# Nanobody substitutions against a RelE/ParE family toxin

The target is a RelE/ParE family toxin from a type II toxin-antitoxin system of Myxococcota. Its binding site is a partly hydrophobic helix face, bordered by loops, a strand and the N-terminus. All structures and binding effects here are inferred by computation, not observed.

Target sequence: MKRARIRLTVDAARQARDAAAWWIENRPAAPSLFREELAALLNLLRTAPEVGAPHAHRRIKGVRRAPLPTSRYLVYYMYDPSAGEVLVLAVWSALRGRPPRLSLK

Starting nanobody: QLQLVESGGGLVQAGGSLRLSCTASGSVHTMGWFRQGPGKEREFVASIFVPGGTTYYVDSVKGRFTISRDNAKNTLYLQMNSLKSEDTAVYYCAAVSESNPSDWAHWGKGTRVTVSS

Predicted structure:
Amino acid sequence: MKRARIRLTVDAARQARDAAAWWIENRPAAPSLFREELAALLNLLRTAPEVGAPHAHRRIKGVRRAPLPTSRYLVYYMYDPSAGEVLVLAVWSALRGRPPRLSLK
Amino acid sequence: QLQLVESGGGLVQAGGSLRLSCTASGSVHTMGWFRQGPGKEREFVASIFVPGGTTYYVDSVKGRFTISRDNAKNTLYLQMNSLKSEDTAVYYCAAVSESNPSDWAHWGKGTRVTVSS
């Protein structure tokens, strides 16, 4: 069975690290929850990259968005089937009042 | 070793319904259903994360199929409604165990679903 390669932009990687740190500091009863949910979703995207809902973006076509189960973060990504690659663009709290800025770098 | 045993497949007319079951012999983090139609590659259908219970579906089954799980019985279900001929396939239960972080490393033998027009 084919598997897509996962890559994170510089911004998405930083956002994931910041979210993990925030979760540990602010949700000490379940400090690894965010990290585990993100890992599980990324593993799913390796075999099923099109499960995220299409998300319209002004500049970047093909953006999809998938929620993490309980941490209430959203993962923004795109999938290039010809390259077999999932590019994670952002990891963003659904509780923020604004969407993330998206970049391909 | 983690074992997955599917059941519930069969022959059904288009528009009909079936419910598939899969029992896991050990602890799992994620369970899901894949299917392989005639002459096609195996494809993702639906999954559920055991912590929190969040579900994911391929677009072609959204609104028609429902994945669910009985945690006490360690049993996964797929309720398939409004079946179409395109849903004809062998359906496989798959799992990611808590002890083995590999992606979909555990598979059942499959249960056949045939949708006749």

Numbering is sequential along each chain, not by an antibody scheme. Each mutant is made from and compared with the reference, the best design so far.

## Phe49Glu and Asp103Tyr

The interaction made by the Phe49Glu, Asp103Tyr mutant is predicted to lose much strength against the starting design. Originally, Phe49 packs against target Ala40, Leu41 and Pro69, and Asp103 forms a salt bridge with target Arg3. The mutant cannot be placed reliably. Charge on a hydrophobic patch and the missing salt bridge could both contribute.

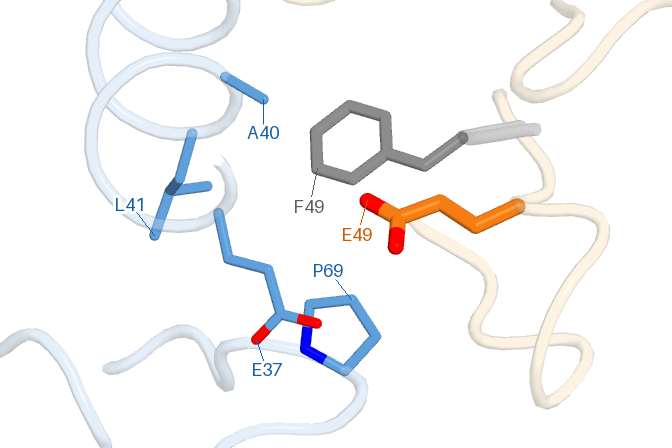
Phe49Glu near target Ala40, Leu41 and Pro69, with the old side chain gray, the new one orange and target residues blue. Only one of the repeated predictions is pictured each time, with dashes for its possible hydrogen bonds; the text goes by what most predictions agree on, which may be fewer bonds.

## Ser47Pro and Tyr56Leu

With Ser47Pro and Tyr56Leu included, the binder is expected to fall far below the reference. Ser47 grazes target Leu44, while Tyr56 rests on target Leu41, Leu44 and Val51 and hydrogen-bonds to the Pro67 backbone. No dependable pose emerges afterwards. Proline may distort the binder's strand, or leucine may replace the ring poorly.

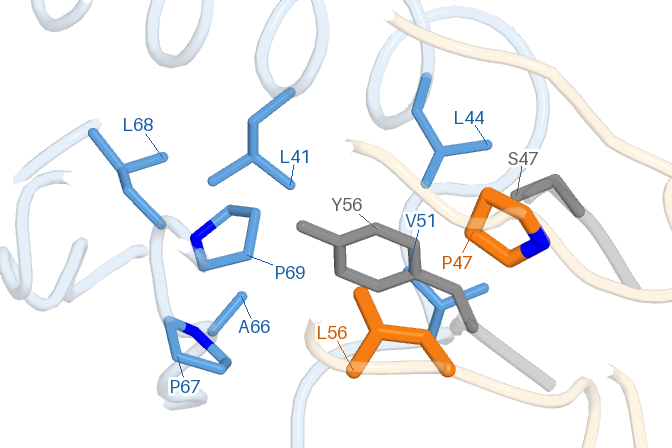
Ser47Pro and Tyr56Leu near target Leu41, Leu44, Val51 and Pro67.

## Ala105Gly

After Ala105Gly, predicted affinity is about level with the reference. Neither residue makes steady contact with the target, so the methyl group seems dispensable. The reference is unchanged.

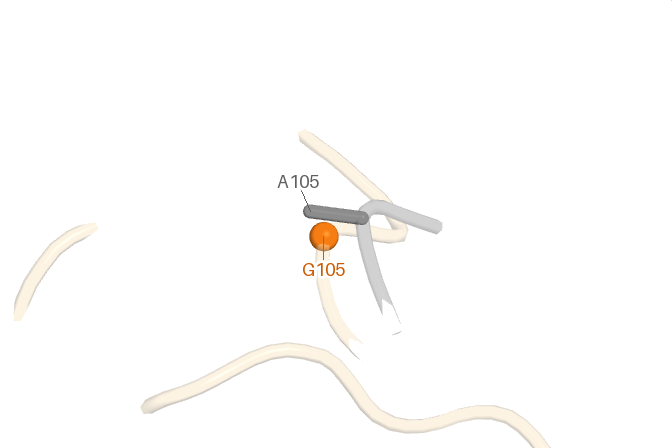
Ala105Gly, with no target residue close enough to draw.

## Trp104Phe

Modelled with the target, the Trp104Phe mutant appears to be a weaker binder than the reference. Trp104 both packs against and hydrogen-bonds to target Thr47, whereas the mutant's placement is uncertain. Phenylalanine is smaller and lacks the indole NH, and either difference could matter.

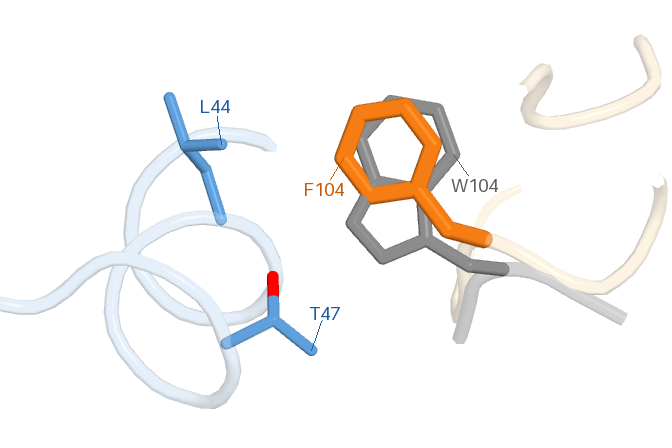
Trp104Phe near target Leu44 and Thr47.

## Tyr56Asp

With Tyr56Asp, computed binding comes out far weaker than for the reference. The ring covering target Leu41, Leu44 and Val51 is gone, and no convincing complex remains. A short carboxylate probably suits this nonpolar surface badly, since burying it strips away water without compensation.

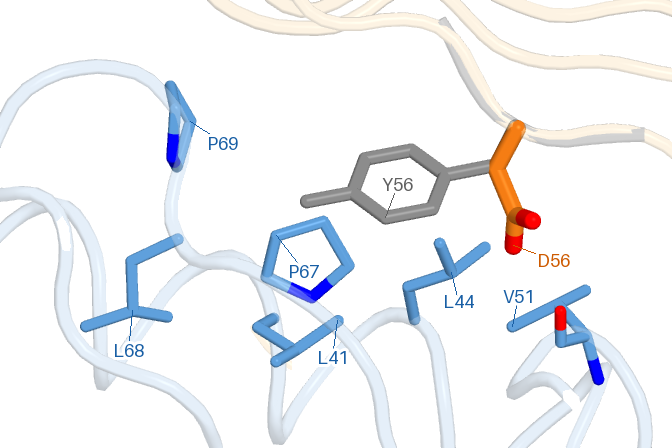
Tyr56Asp laid onto the earlier pose, near target Leu41, Leu44 and Val51.

## Glu98Tyr

The next substitution is Glu98Tyr, and the predicted outcome for binding is an improvement. Glu98 has no steady target contact, while Tyr98 brushes target Glu36. So light a touch explains little, though the ring may support the binder's loop, and removing a negative charge near Glu36 may help. This mutant becomes the reference.

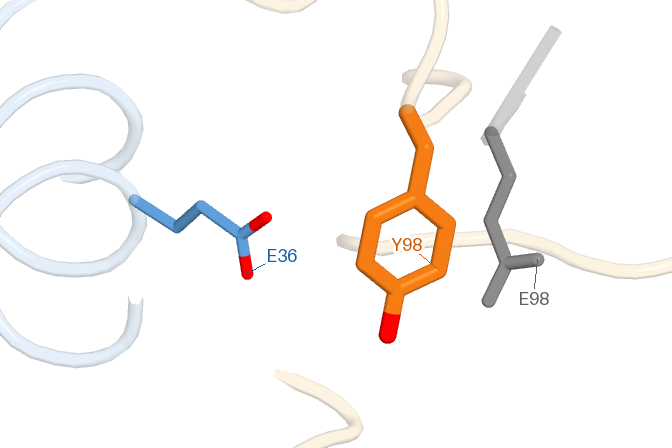
Glu98Tyr near target Glu36.

## Asp103Asn and Ala105Gly

The interaction made by the Asp103Asn, Ala105Gly mutant gains predicted strength over the reference. Asp103 has a salt bridge to target Arg3 and a backbone hydrogen bond to target Asn43; Asn103 only skims both, and position 105 stays out of contact. Binder Phe49 gains target Leu44, while binder Tyr56 loses target Leu41.

The earlier neutrality of Ala105Gly points toward Asp103Asn, although that substitution is not tested alone. Exposed salt bridges often contribute little, which may make this one expendable. Both substitutions are carried forward.

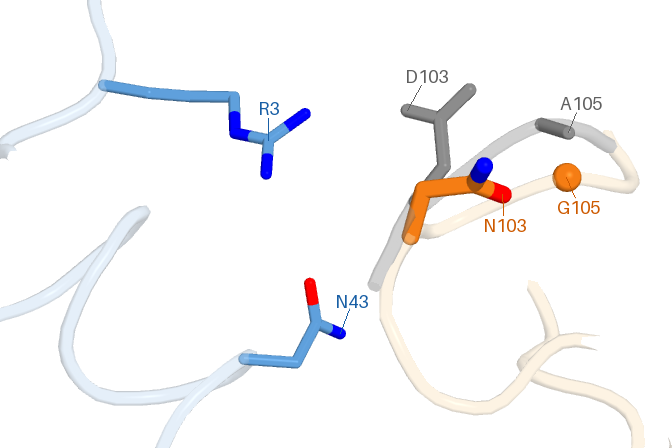
Asp103Asn and Ala105Gly, with target Arg3 and Asn43.

## Val28Ala

With Val28Ala included, the binder is expected to underperform the reference. Neither side chain steadily touches the target, so the effect is presumably indirect. Binder Pro101 loses its packing against target Ala39, although binder Tyr56 regains target Leu41.

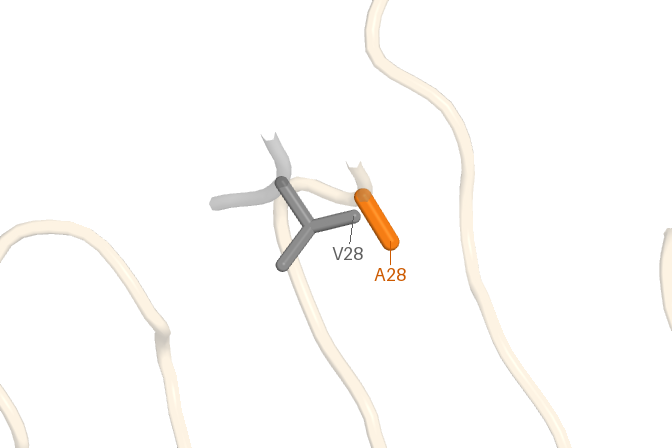
Val28Ala, with no target residue near enough to show.

## Tyr98Phe

After Tyr98Phe, the binder shows roughly the same computed affinity as the reference. Both rings lightly touch target Glu36, suggesting that the hydroxyl adds little. The reference keeps Tyr98.

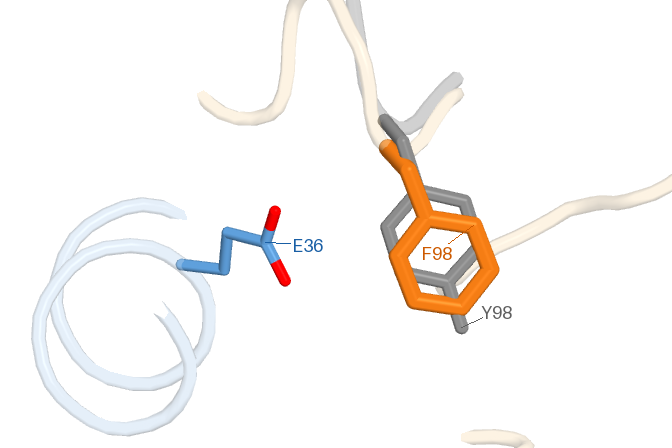
Tyr98Phe beside target Glu36.

## Val96Glu

The Val96Glu mutant, modelled in complex, looks like a far weaker binder than the reference. Val96 only just reaches target Asn43, and the mutant has no trustworthy pose. That contact hardly explains the loss; a longer, charged side chain may disturb the base of the binder's third antigen-binding loop (CDR3).

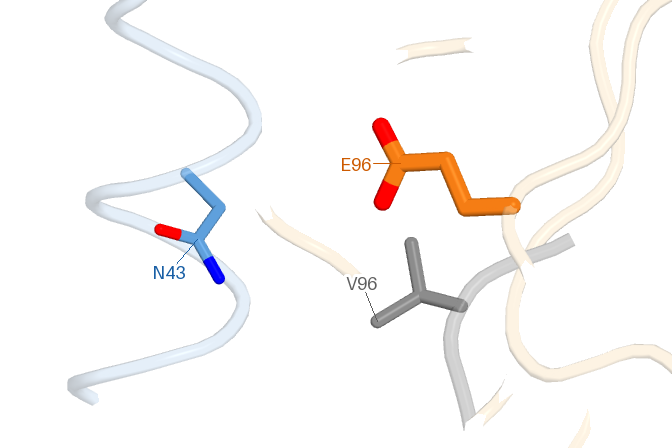
Val96Glu near target Asn43.

## Gly52Asn

With Gly52Asn, predicted binding is much weaker than for the reference. Gly52 grazes target Thr70, whereas Asn52 hydrogen-bonds to target Glu37 and Thr70. However, binder Phe49 leaves target Leu41 and Leu44 for Glu36, and binder Tyr56 trades target Val51 for Leu41. The new polar bonds seem to come at the expense of more valuable hydrophobic packing.

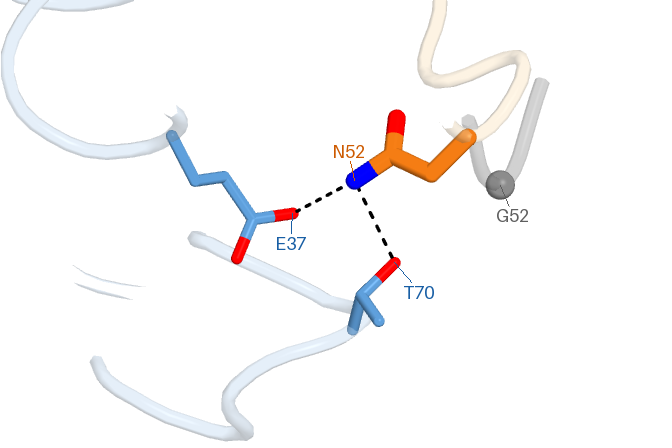
Gly52Asn near target Glu37 and Thr70.

## Val96Gln and Trp104Val

Val96Gln and Trp104Val are made together, and the result is a large decline in computed binding. Beforehand, Val96 brushes target Asn43 and Trp104 holds target Thr47; afterwards, the binding geometry is unclear. Valine can supply neither the indole's surface nor its hydrogen bond, but glutamine may share responsibility.

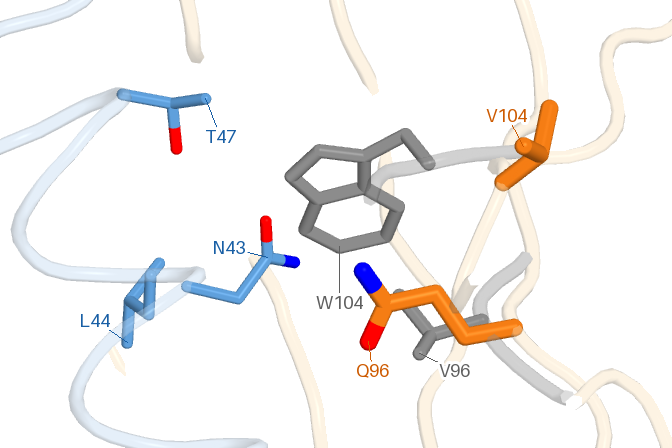
Val96Gln and Trp104Val laid onto the earlier pose, near target Asn43, Leu44 and Thr47.

## Ser102Val

The interaction made by the Ser102Val mutant loses predicted strength against the reference. Ser102 lightly contacts target Arg3, Asn43 and Arg46. In the mutant, both the Val102 backbone and binder Asn103 hydrogen-bond to Arg3, but binder Phe49 and Pro101 lose target Leu44 and Ala39, respectively. The branched side chain may shift the loop into a poorer fit.

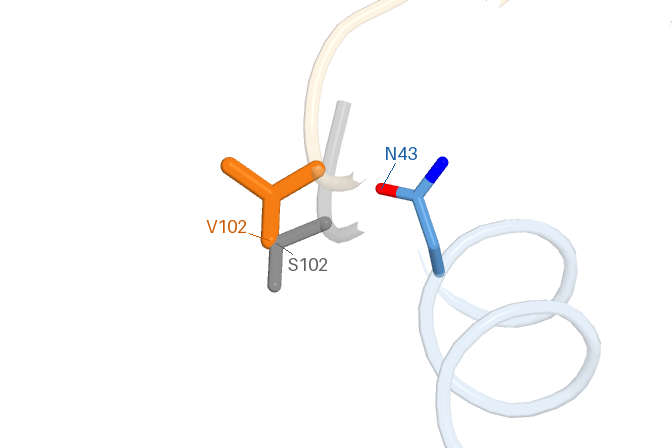
Ser102Val near target Asn43.

## Pro101Ala

Carrying Pro101Ala, the binder is expected to trail the reference. Pro101 sits against target Ala39, whereas Ala101 merely skims target Asn43. Binder Phe49 also loses target Leu44, while binder Tyr56 regains target Leu41. Proline probably provides both a small nonpolar contact and loop rigidity.

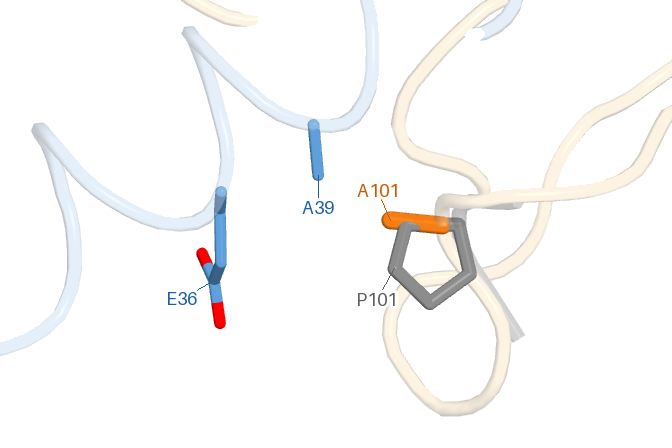
Pro101Ala near target Glu36 and Ala39.

## Tyr98Arg and Asn103Pro

After Tyr98Arg and Asn103Pro, modelled affinity drops far below the reference. Arg98 loses the light contact with target Glu36 despite their opposite charges. Pro103 packs against target Asn43, which Asn103 only grazes, but binder Pro101 comes off target Ala39. Extra packing by binder Phe49 and Tyr56 does not compensate. Either the lost ring or the constrained backbone could be responsible.

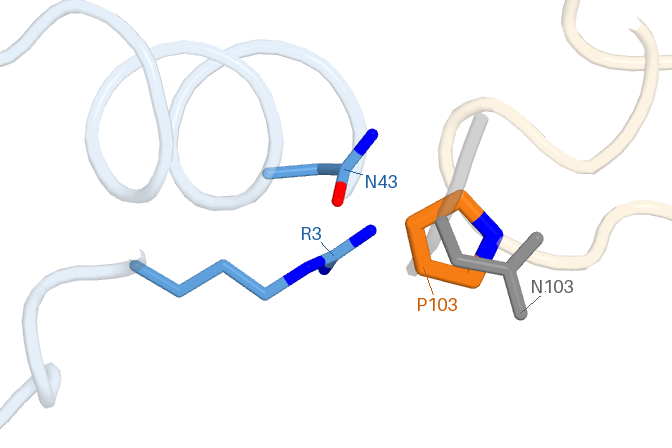
Asn103Pro near target Arg3 and Asn43.

## Tyr98Leu

In the modelled complex, the Tyr98Leu mutant appears to bind more weakly than the reference. Leu98 gives up the touch on target Glu36, and binder Phe49 and Pro101 lose target Leu44 and Ala39, respectively. Since phenylalanine is tolerated here, a flat ring seems to matter more than hydrophobicity alone.

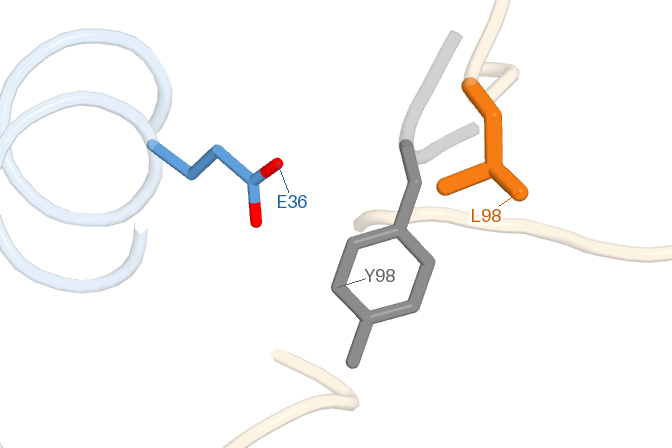
Tyr98Leu near target Glu36.

## Trp104Leu

With Trp104Leu, computed binding comes out far weaker than for the reference. The indole that engages target Thr47 is removed, and the mutant cannot be positioned with confidence. As with phenylalanine, a smaller hydrophobic side chain without a hydrogen-bond donor appears insufficient.

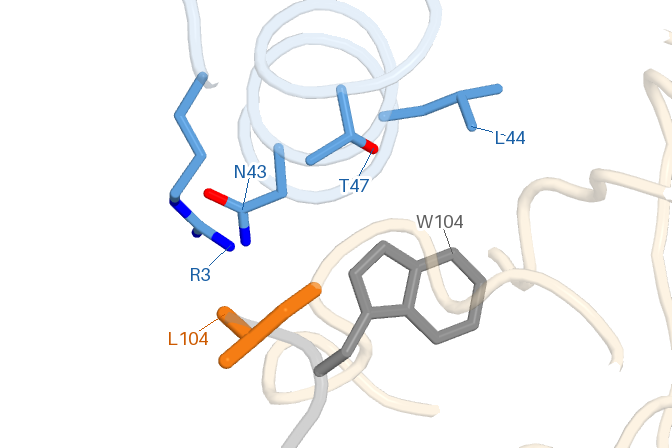
Trp104Leu near target Asn43, Leu44 and Thr47.

## Tyr56His

The binder receives Tyr56His, and the predicted outcome is a large improvement in binding. His56 keeps tyrosine's packing against target Leu44 and Val51 but loses the hydrogen bond to the target's Pro67 backbone. Binder Phe44 gains target Thr47, and binder Phe49 gains target Pro69. The smaller ring may let these neighbours settle closer, outweighing a new like-charge approach between binder Asp59 and target Glu50. This mutant becomes the reference.

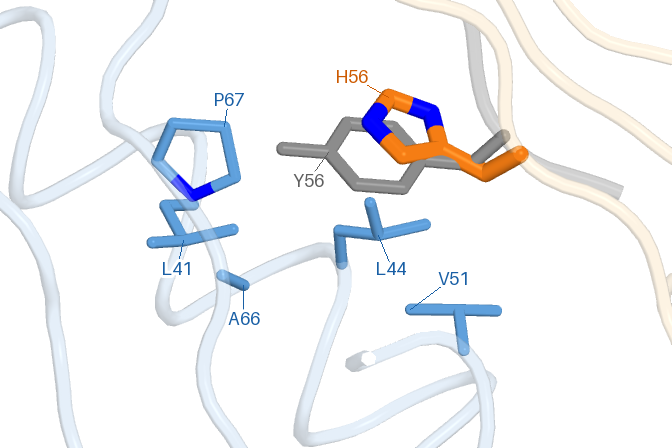
Tyr56His near target Leu44, Val51 and Pro67.

## Thr30Glu and Phe49Ile

The interaction made by the Thr30Glu, Phe49Ile mutant is predicted to lose much of the reference's strength. Thr30 brushes target Ala40, whereas Glu30 forms a salt bridge with target Arg3 and a hydrogen bond with Asn43, in a different pose. Ile49 only grazes target Asn43, abandoning phenylalanine's place on target Ala40, Leu41 and Pro69. Lost aromatic packing is a plausible cause, though neither substitution is isolated.

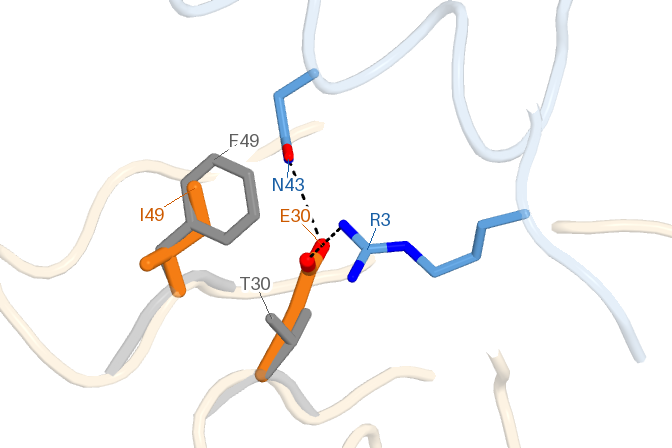
Thr30Glu and Phe49Ile near target Arg3 and Asn43, with the old binder laid onto the new pose.

## Glu98Tyr, Asp103Asn, Ala105Gly and Tyr56His together

The best design overall carries these four substitutions. Its predicted binding is far better than the starting design's, and its interface is modelled with confidence.

Final sequence: QLQLVESGGGLVQAGGSLRLSCTASGSVHTMGWFRQGPGKEREFVASIFVPGGTTHYVDSVKGRFTISRDNAKNTLYLQMNSLKSEDTAVYYCAAVSYSNPSNWGHWGKGTRVTVSS

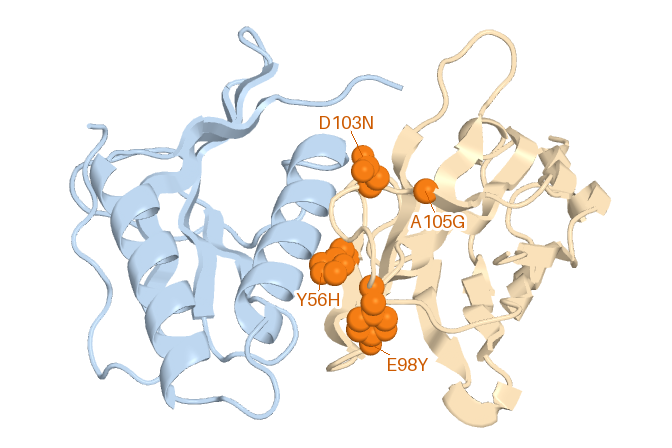
The whole final complex, with the target pale blue, the binder pale orange and side chains that differ from the start as orange spheres.

## What this target wants from a binder

The predictions favor rings covering the target's helix and its borders. Binder Phe49 lies on target Ala40, Leu41 and Pro69, and binder Phe44 on target Leu44, Thr47 and Ala48. Histidine is the best residue tried at binder position 56, against target Leu44 and Val51, and tryptophan the best at 104, against target Thr47. Binder Phe34 and Trp107 cover target Met1, and binder His29 meets target Ala40, though these three, like Phe44, are never varied.

In the binder's CDR3, the predictions favor Val96, an aromatic ring at 98, Pro101 against target Ala39, Ser102, and neutral Asn103 alongside Gly105. Elsewhere in the binder, they support keeping Val28 and Gly52 despite little or no direct contact. They disfavor acidic side chains at 56 and 96, smaller replacements for Trp104, and new hydrogen bonds or salt bridges gained at the cost of hydrophobic packing.